The binder covers a face of a DUF3558 domain-containing protein from Nocardiaceae, where β-strands and their flanking loops present a mixture of hydrophobic, polar and charged side chains.

Target sequence: MRKWFAVLSAAIVLVGGCSRNVEPEAVAEQTRWDPCSITPEAIAATGLDPAYRDEGWGEGIVVEDWERCAFRPPGSDVLYVFSVKSSLEYSLDDLRQDPRNFEDHDVVLGDREAYQYRTKVAESAVTCNVGVDLPPGVVVFMANFMGDMTAETDPCAIVFAHASDLVYALPAAAK

Starting design, a helical minibinder of 67 residues: DEEQKKKFLKYYFLLIDFLKVLFSAKDEEKKKNLEKEFERMFKQFKKETGLDDSELEKIIEEFYASR

Predicted starting complex, target first:
């Protein structure tokens, strides 16, 4: 019989038995980049408020595939929110193939390939996004303005500018 | 009023982020789980903002009707 089972006899019962953990959980956590790890100093350099961030999805809300951190400009007039999401389960190609995305094209963030696109979620929701592949997974930067903006404000210009300022804070791309 | 406005904007933008994730879900089981989480988020949004159900439901219906 191929039962080369060494007689690991329970006779040497480790009465103390003890620590049972072997680090199975740490592996999964180490691969997903946390958007709230962006430092306050990096946020300040974008012109967004370094003292404000909204981590996650709300108390008790579970979104398995995406981590989220949102930021906003300083002051009392919140004209837009800038959110950063990361996922291991999605890729840049998934974003390109999503039929809800329009006015889209490839762009470059620093030396990284990226994808800029708009998404219509509601009549009054004005959004523009930049997605960047991470090894592994993807990061999506989003600027979201409420209602039609003033004529001089372009959500795509805003999201591209902030994403460009923050690209160095991402894990290095595989080359 | 300022605090009310800030609360509304926080939850509004959170809802928009969530709906984009829900719509893009690859797996029907994951989508159903997100729909359950959406109900909790929707209740939290109403509780924190005091907003009328009809305005929020209109946004949600527009999103689902585009399927």
């Amino acid at each position: 019989m191929r039962k080369w089972f060494a007689v690991l006899s329970a006779a040497i019962v480790l009465v103390g038995g003890c620590s049972r953990n072997v680090e199975p959980e740490a592996v999964a956590e180490q691969t997903r980049w946390d958007p709230c790890s962006i430092t306050p100093e990096a946020i300040a350099a974008t012109g967004l408020d370094p003292a404000y961030r909204d981590e996650g999805w709300g108390e008790g809300i579970v979104v398995e595939d995406w981590e989220r951190c949102a930021f906003r400009p300083p002051g009392s007039d919140v004209l837009y929110v800038f959110s950063v999401k990361s996922s291991l389960e999605y890729s840049l190609d998934d974003l390109r193939q999503d039929p809800r995305n329009f006015e889209d094209h490839d762009v470059v963030l620093g030396d990284r390939e990226a994808y800029q696109y708009r998404t219509k979620v509601a009549e009054s929701a004005v959004t523009c996004n930049v997605g960047v592949d991470l090894p592994p997974g993807v990061v999506v930067f989003m600027a979201n303005f409420m209602g039609d903006m003033t004529a001089e404000t372009d959500p795509c210009a805003i999201v591209f500018a902030h994403a460009s300022d923050l690209v160095y804070a991402l894990p290095a791309a595989a080359k | 009023d300022e605090e009310q406005k800030k609360k509304f904007l926080k939850y509004y933008f959170l809802l928009i982020d969530f709906l984009k994730v829900l719509f893009s879900a690859k797996d029907e089981e994951k989508k159903k789980n997100l729909e359950k989480e959406f109900e909790r988020m929707f209740k939290q949004f109403k509780k924190e903002t005091g907003l009328d159900d009809s305005e929020l439901e209109k946004i949600i219906e527009e999103f689902y009707a585009s399927r």

All structures here are models, and the effects on binding are computed from them, not measured. Every edit is to the binder and is compared with the baseline, the best design so far, which is initially the starting design.

Problem. What do p.Lys6Arg and p.Phe23Leu, both in helix 1, do to binding?

Solution. Predicted affinity is essentially unchanged, and the baseline stays. Arg6, like lysine, puts a positive charge near target Arg72. Leu23 still rests against target Arg100 and adds a backbone hydrogen bond to it, so an aromatic ring seems dispensable here.

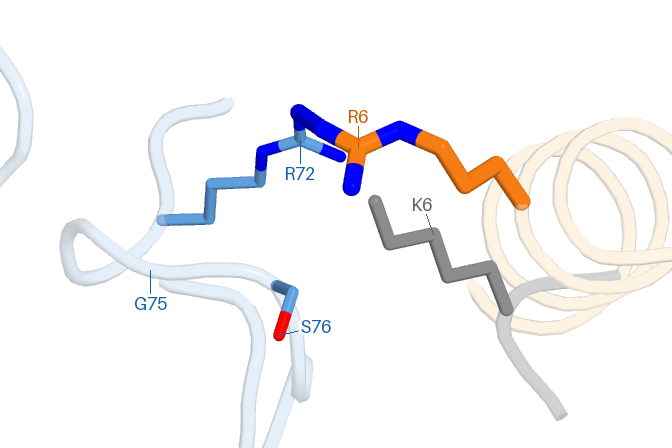
The p.Lys6Arg edit near target Arg72, Gly75 and Ser76, with the old side chain gray, the new one orange and target residues blue. These views use one predicted model apiece and draw its polar contacts as dashes; the discussion ignores those that don't recur across predictions.

Problem. How does a design with p.Lys6Asn in helix 1 and p.Glu37Phe in helix 2 fare?

Solution. It is about as likely to bind, by the model, and is not kept. Asn6 removes the like charge beside target Arg72. Phe37 gives up glutamate's hydrogen bond to the target Val62 backbone but lies against both Ile61 and Val62. The effects may be small or may cancel.

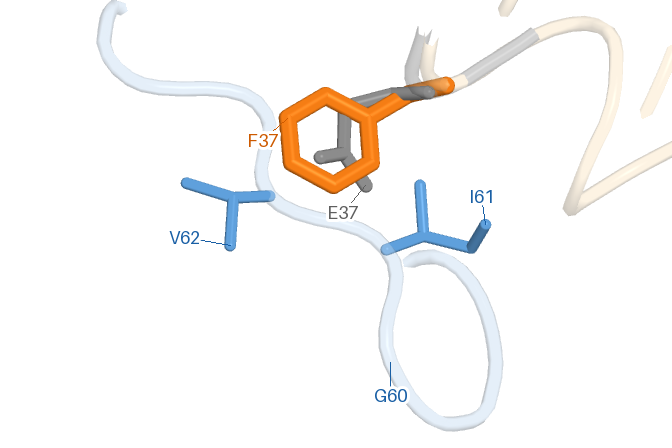
The p.Glu37Phe edit beside target Gly60, Ile61 and Val62.

Problem. What follows from p.Phe13Tyr in helix 1 with p.Glu37Gln in helix 2?

Solution. The pair is computed to be neutral and is set aside. Tyr13 stays against target Tyr80, Val81 and Asn144, trading contact with Met146 for a hydrogen bond to the Asn144 backbone. Gln37 preserves the bond to the target Val62 backbone, which needs no charge.

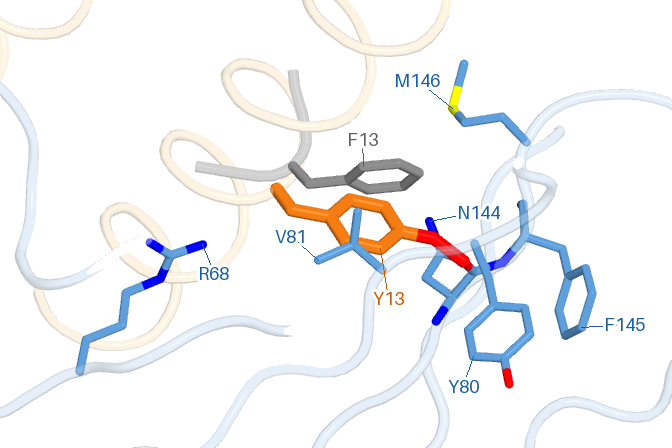
The p.Phe13Tyr edit among target Tyr80, Val81, Asn144 and Met146.

Problem. What about p.Lys20Leu in helix 1 with p.Phe63Asn in the C-terminal loop?

Solution. Predicted affinity hardly moves, so the baseline stands. Leu20 keeps lysine's contacts with target Thr119, Val121 and Met142 but cannot hydrogen bond to Asn129. Residue 63 moves from target Val121 to Met146, while binder Phe23 gains contact with Val121, perhaps compensating.

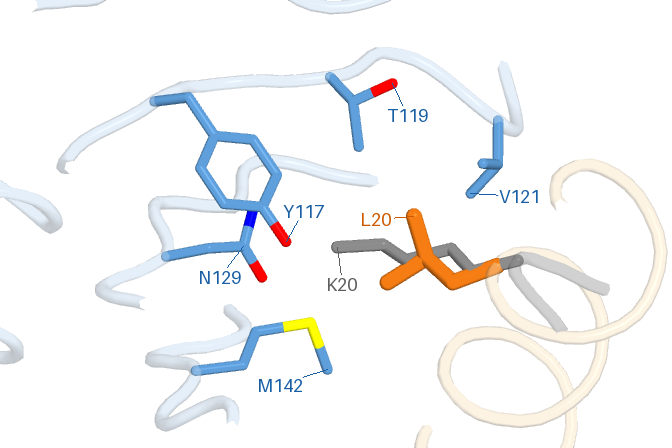
The p.Lys20Leu edit near target Thr119, Val121, Asn129 and Met142.

Problem. What is the effect of p.Lys26Arg, in the loop after helix 1, with p.Met41Asp in helix 2?

Solution. These edits are predicted to weaken binding and are dropped. Arg26 retains the salt bridge to target Asp94 but loses lysine's hydrogen bonds to Glu89 and Tyr90. Met41 touched target Trp57 and Ile61; the short, charged aspartate reaches only Ile61. Either loss could be responsible.

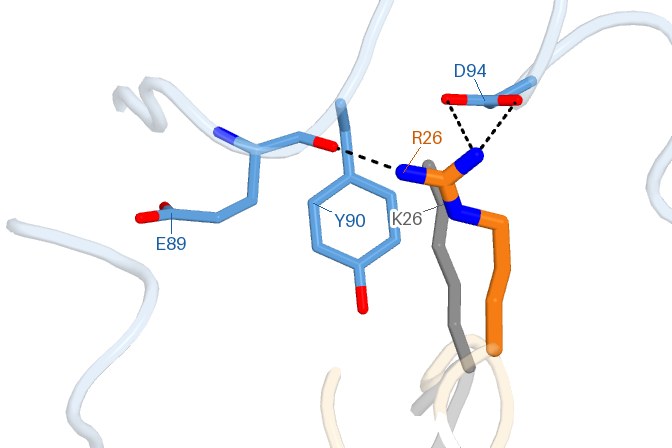
The p.Lys26Arg edit beside target Glu89, Tyr90 and Asp94.

Problem. How do p.Lys20His in helix 1 and p.Ser66Val in the C-terminal loop affect binding?

Solution. Predicted affinity increases greatly, and this design becomes the baseline. His20 keeps the contacts with target Thr119, Val121 and Met142, adds Thr127, and hydrogen bonds to Thr119 instead of Asn129. A compact polar ring plausibly suits this mix of hydroxyl and hydrophobic groups. Ser66 had no lasting contact, whereas Val66 lies along the target loop from Lys120 to Glu123. Both edits may contribute.

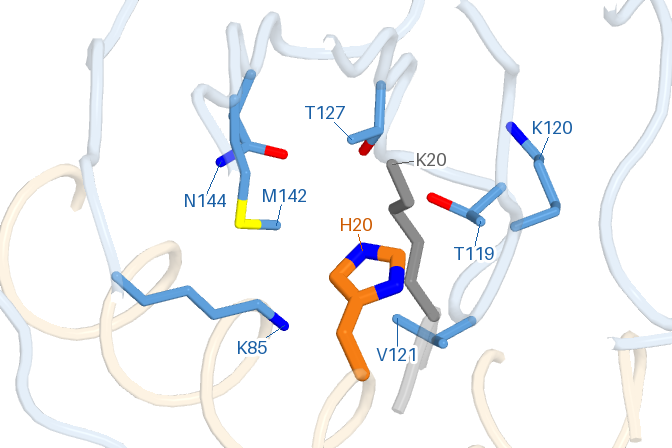
The p.Lys20His edit among target Thr119, Val121, Thr127 and Met142.

Problem. What happens with p.Tyr12Ile in helix 1 and p.Glu35Thr in helix 2?

Solution. The design is less likely to bind, by the model, and is not kept. Ile12 touches target Met146 as tyrosine did, and residue 35 has no stable contact in either form. These contacts leave the decline unexplained, though β-branched residues generally suit helices less well.

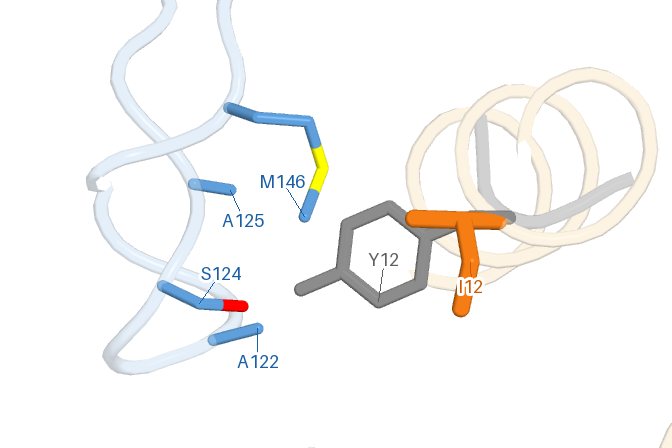
The p.Tyr12Ile edit near target Ser124, Ala125 and Met146.

Problem. How does the baseline respond to p.His20Gly in helix 1 and p.Glu39Ile in helix 2?

Solution. Predicted affinity decreases, and both edits are discarded. Glycine gives up the hydrogen bond to target Thr119 and nearly all the packing, only grazing Val121. Residue 39 stays off the interface, so the emptied site is the likelier cause.

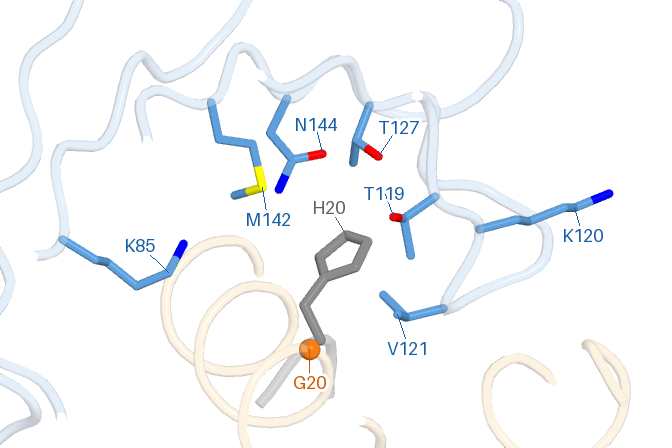
The p.His20Gly edit near target Thr119, Val121, Thr127 and Met142.

Problem. What comes of p.Leu14Arg in helix 1 with p.Met41Lys in helix 2?

Solution. They are computed to be strongly unfavorable, and the baseline stays. Arg14 gains a salt bridge to target Asp54 but sits near the like charge of Arg68 and leaves Trp57. Lys41 also stops packing against Trp57, bonding to its backbone instead. The new polar contacts apparently cannot replace hydrophobic cover on the tryptophan.

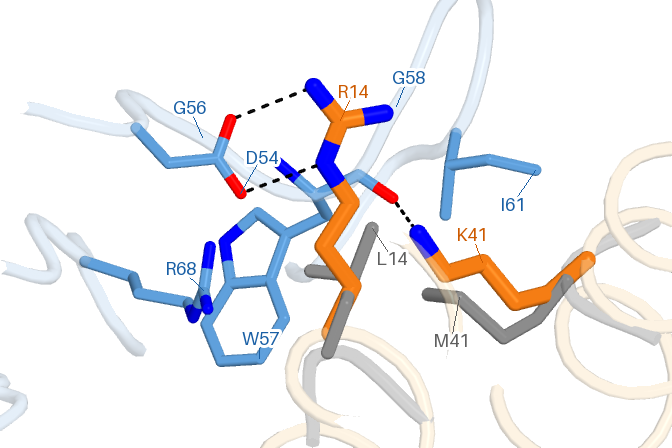
The p.Leu14Arg and p.Met41Lys edits around target Asp54, Trp57, Ile61 and Arg68.

Problem. What do p.Glu35Val and p.Met41Trp, both in helix 2, do?

Solution. The pair is predicted to weaken binding sharply and is dropped. Residue 35 again makes no lasting contact. Trp41 keeps target Ile61 but loses Trp57, which suggests that a bulky, rigid ring fits less well than flexible methionine.

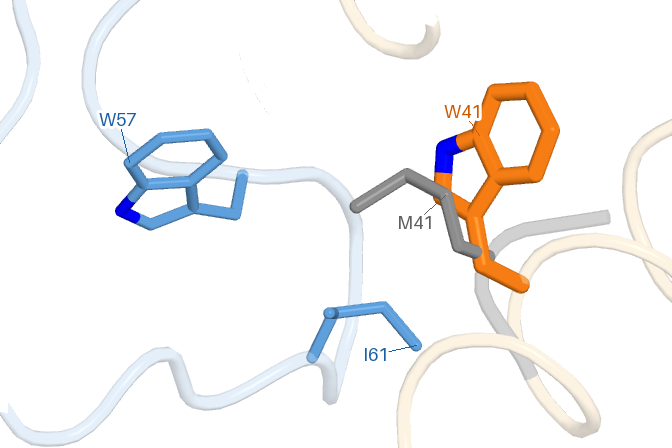
The p.Met41Trp edit beside target Trp57 and Ile61.

Problem. How does p.Leu19Ile in helix 1 fare alongside p.Glu57Lys in helix 3?

Solution. Predicted affinity falls, so neither is kept. Ile19 touches target Val121 just as leucine did, and binder residue 57 is off the interface before and after. The contacts offer no clear reason.

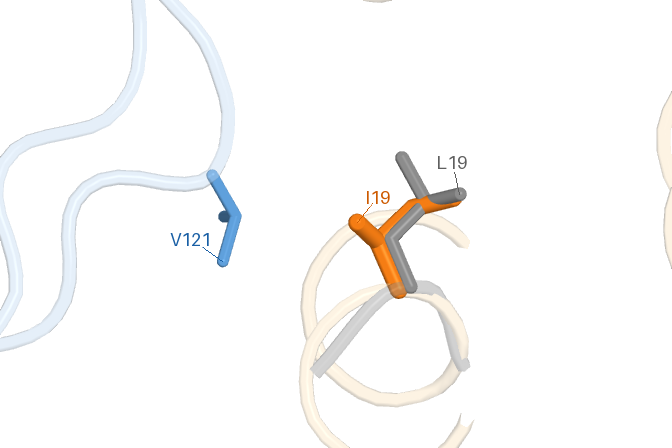
The p.Leu19Ile edit beside target Val121.

Problem. What is the result of p.Val21Ser in helix 1 with p.Ala65Lys in the C-terminal loop?

Solution. This design is far less likely to bind, by the model, and is discarded. Val21 sat against target Trp57 and Trp66; serine keeps only Trp66 and hydrogen bonds to Lys85. Residue 65 touches target Glu123 either way. Lost hydrophobic packing on Trp57 is again a plausible cause.

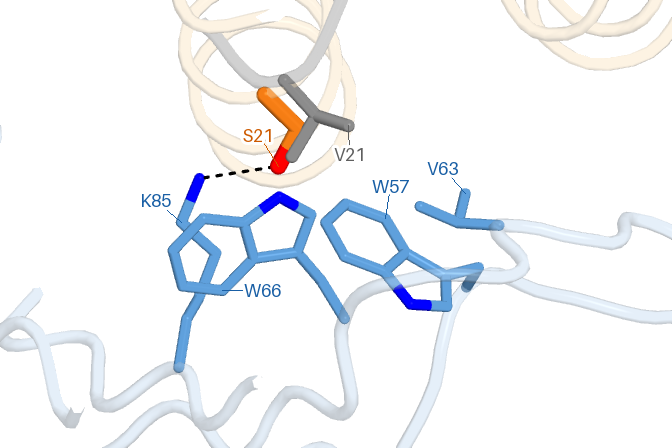
The p.Val21Ser edit among target Trp57, Trp66 and Lys85.

Problem. What happens when p.His20Lys in helix 1 accompanies p.Gln44Asn in helix 2?

Solution. The combination is computed to be unfavorable, and the baseline stands. Lys20 hydrogen bonds to target Thr119 and Asn129 but no longer packs against Thr119 or Thr127. Asn44 gains a bond to the target Glu59 backbone, which glutamine only brushed. With Val66 still present, this suggests that histidine itself matters, although the second edit prevents certainty.

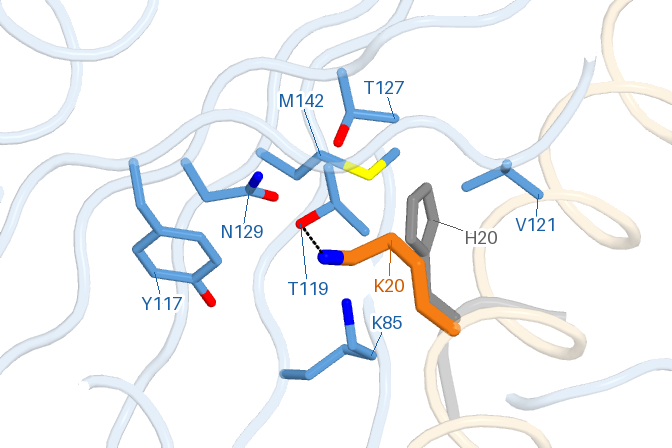
The p.His20Lys edit near target Thr119, Val121, Thr127 and Asn129.

Problem. What do p.Phe8Ile in helix 1 and p.Phe38His in helix 2 change?

Solution. They are predicted to weaken binding and are not kept. Ile8 loses a faint contact with target Met146, and residue 38 has no steady contact in either form. The binder shifts on the target, possibly because these phenylalanines support its own fold.

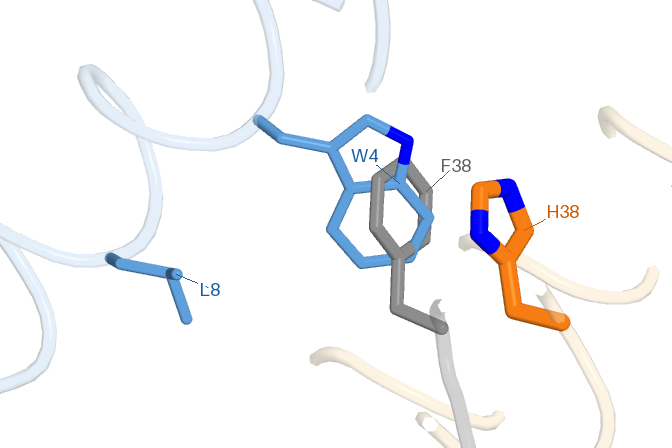
The p.Phe38His edit, drawn with target Trp4 and Leu8.

Problem. What about p.Glu35Trp in helix 2 with p.Phe63Val in the C-terminal loop?

Solution. Predicted affinity stays about level, and the baseline is retained. Trp35 makes no stable contact. Phe63 rested on target Ala122, which valine hardly reaches, so that contact appears to matter little.

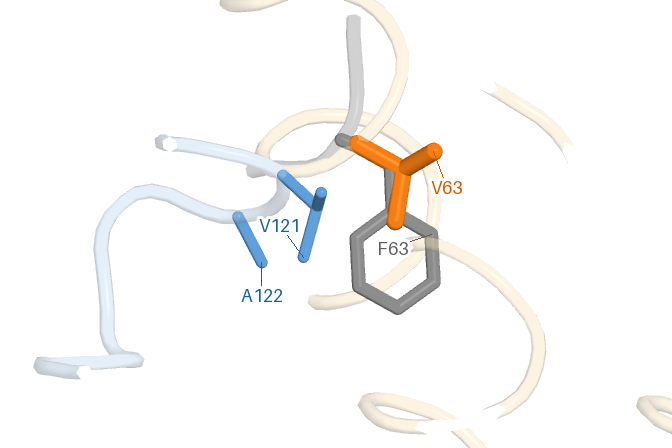
The p.Phe63Val edit near target Val121 and Ala122.

Problem. How do p.His20Leu in helix 1 and p.Glu62Lys in helix 3 affect binding?

Solution. Predicted affinity decreases steeply, and both are dropped. Leu20 loses the hydrogen bond to target Thr119 and the contact with Thr127. Glu62 bonded to the backbone and side chain of target Ser124; lysine, which cannot accept such bonds, scarcely meets that loop. The cost cannot be divided between them.

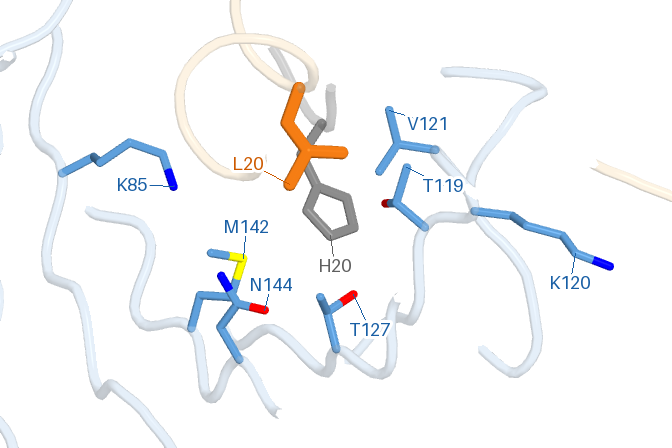
The p.His20Leu edit among target Thr119, Val121, Thr127 and Met142.

Problem. What follows from p.Lys10Tyr in helix 1 with p.Glu62Asp in helix 3?

Solution. The pair is predicted to strengthen binding and becomes the baseline. Tyr10 keeps lysine's contact with target Asp54 and adds a hydrogen bond. Asp62 retains the bonds to target Ser124 and adds bonds to the Glu123 backbone, so the shorter acid may draw this loop closer. Binder Tyr12 also gains bonds to target Ser124 and Ala125. Neither edit is tested alone.

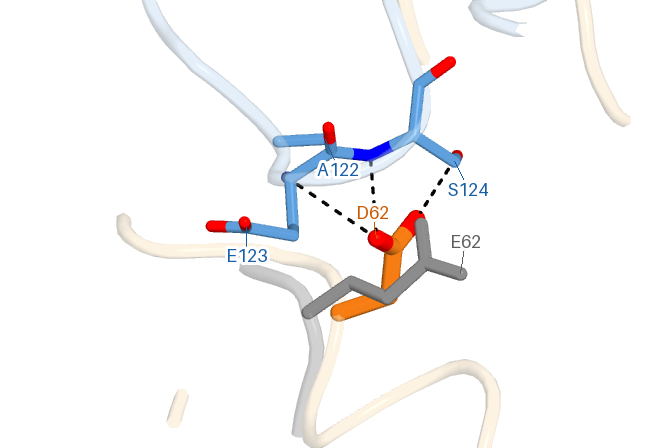
The p.Glu62Asp edit beside target Ala122, Glu123 and Ser124.

Problem. What is the effect of p.Ser24Gly in helix 1 with p.Glu37Gln in helix 2?

Solution. The edits are computed to be roughly neutral and are not kept. Gly24 loses a backbone hydrogen bond to target Tyr90, while Gln37 preserves the bond to the Val62 backbone. Binder Met41 also slips off target Trp57, so that contact alone may not explain the earlier declines.

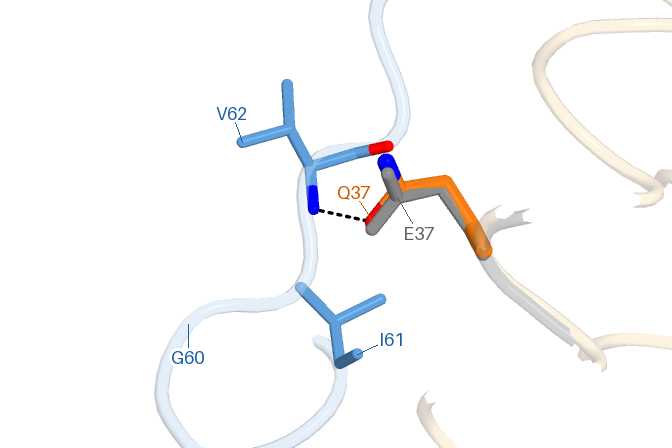
The p.Glu37Gln edit beside target Gly60, Ile61 and Val62.

The best design carries p.Lys10Tyr, p.Lys20His, p.Glu62Asp and p.Ser66Val. It has a confidently modelled interface and is predicted to bind far more strongly than the starting design.

Final sequence: DEEQKKKFLYYYFLLIDFLHVLFSAKDEEKKKNLEKEFERMFKQFKKETGLDDSELEKIIEDFYAVR

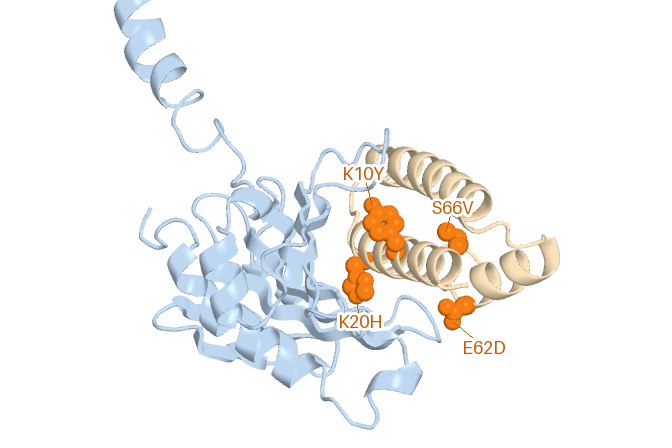
The final complex, with the target pale blue, the binder pale orange and side chains that differ from the start as orange spheres.

Against this target, the predictions favor hydrophobic cover for Trp57, supplied by binder Leu14, Phe18, Val21 and Met41. They favor histidine at binder position 20, among target Thr119, Val121, Thr127 and Met142. A short acid at 62 for the target's Glu123–Ser124 loop and tyrosine at 10 for target Asp54 are favored as a pair. Val66 arrives with the largest predicted gain, but in the final model it is binder Tyr64 that lies along target Lys120 to Glu123.

The modelled interface also rests on aromatic Phe13 against target Val81 and Met146, and on Asp17, never edited, which forms salt bridges with target Arg68 and Lys85. Binder positions 6, 23, 24, 37 and 63 tolerate the replacements tried.

Since the edits come in pairs, the warnings are inferences. The predictions disfavor charged or small polar replacements at binder positions 14, 21 and 41, a bulky ring at 41, removing histidine from 20, lysine at 62, and replacing Phe8 and Phe38 together.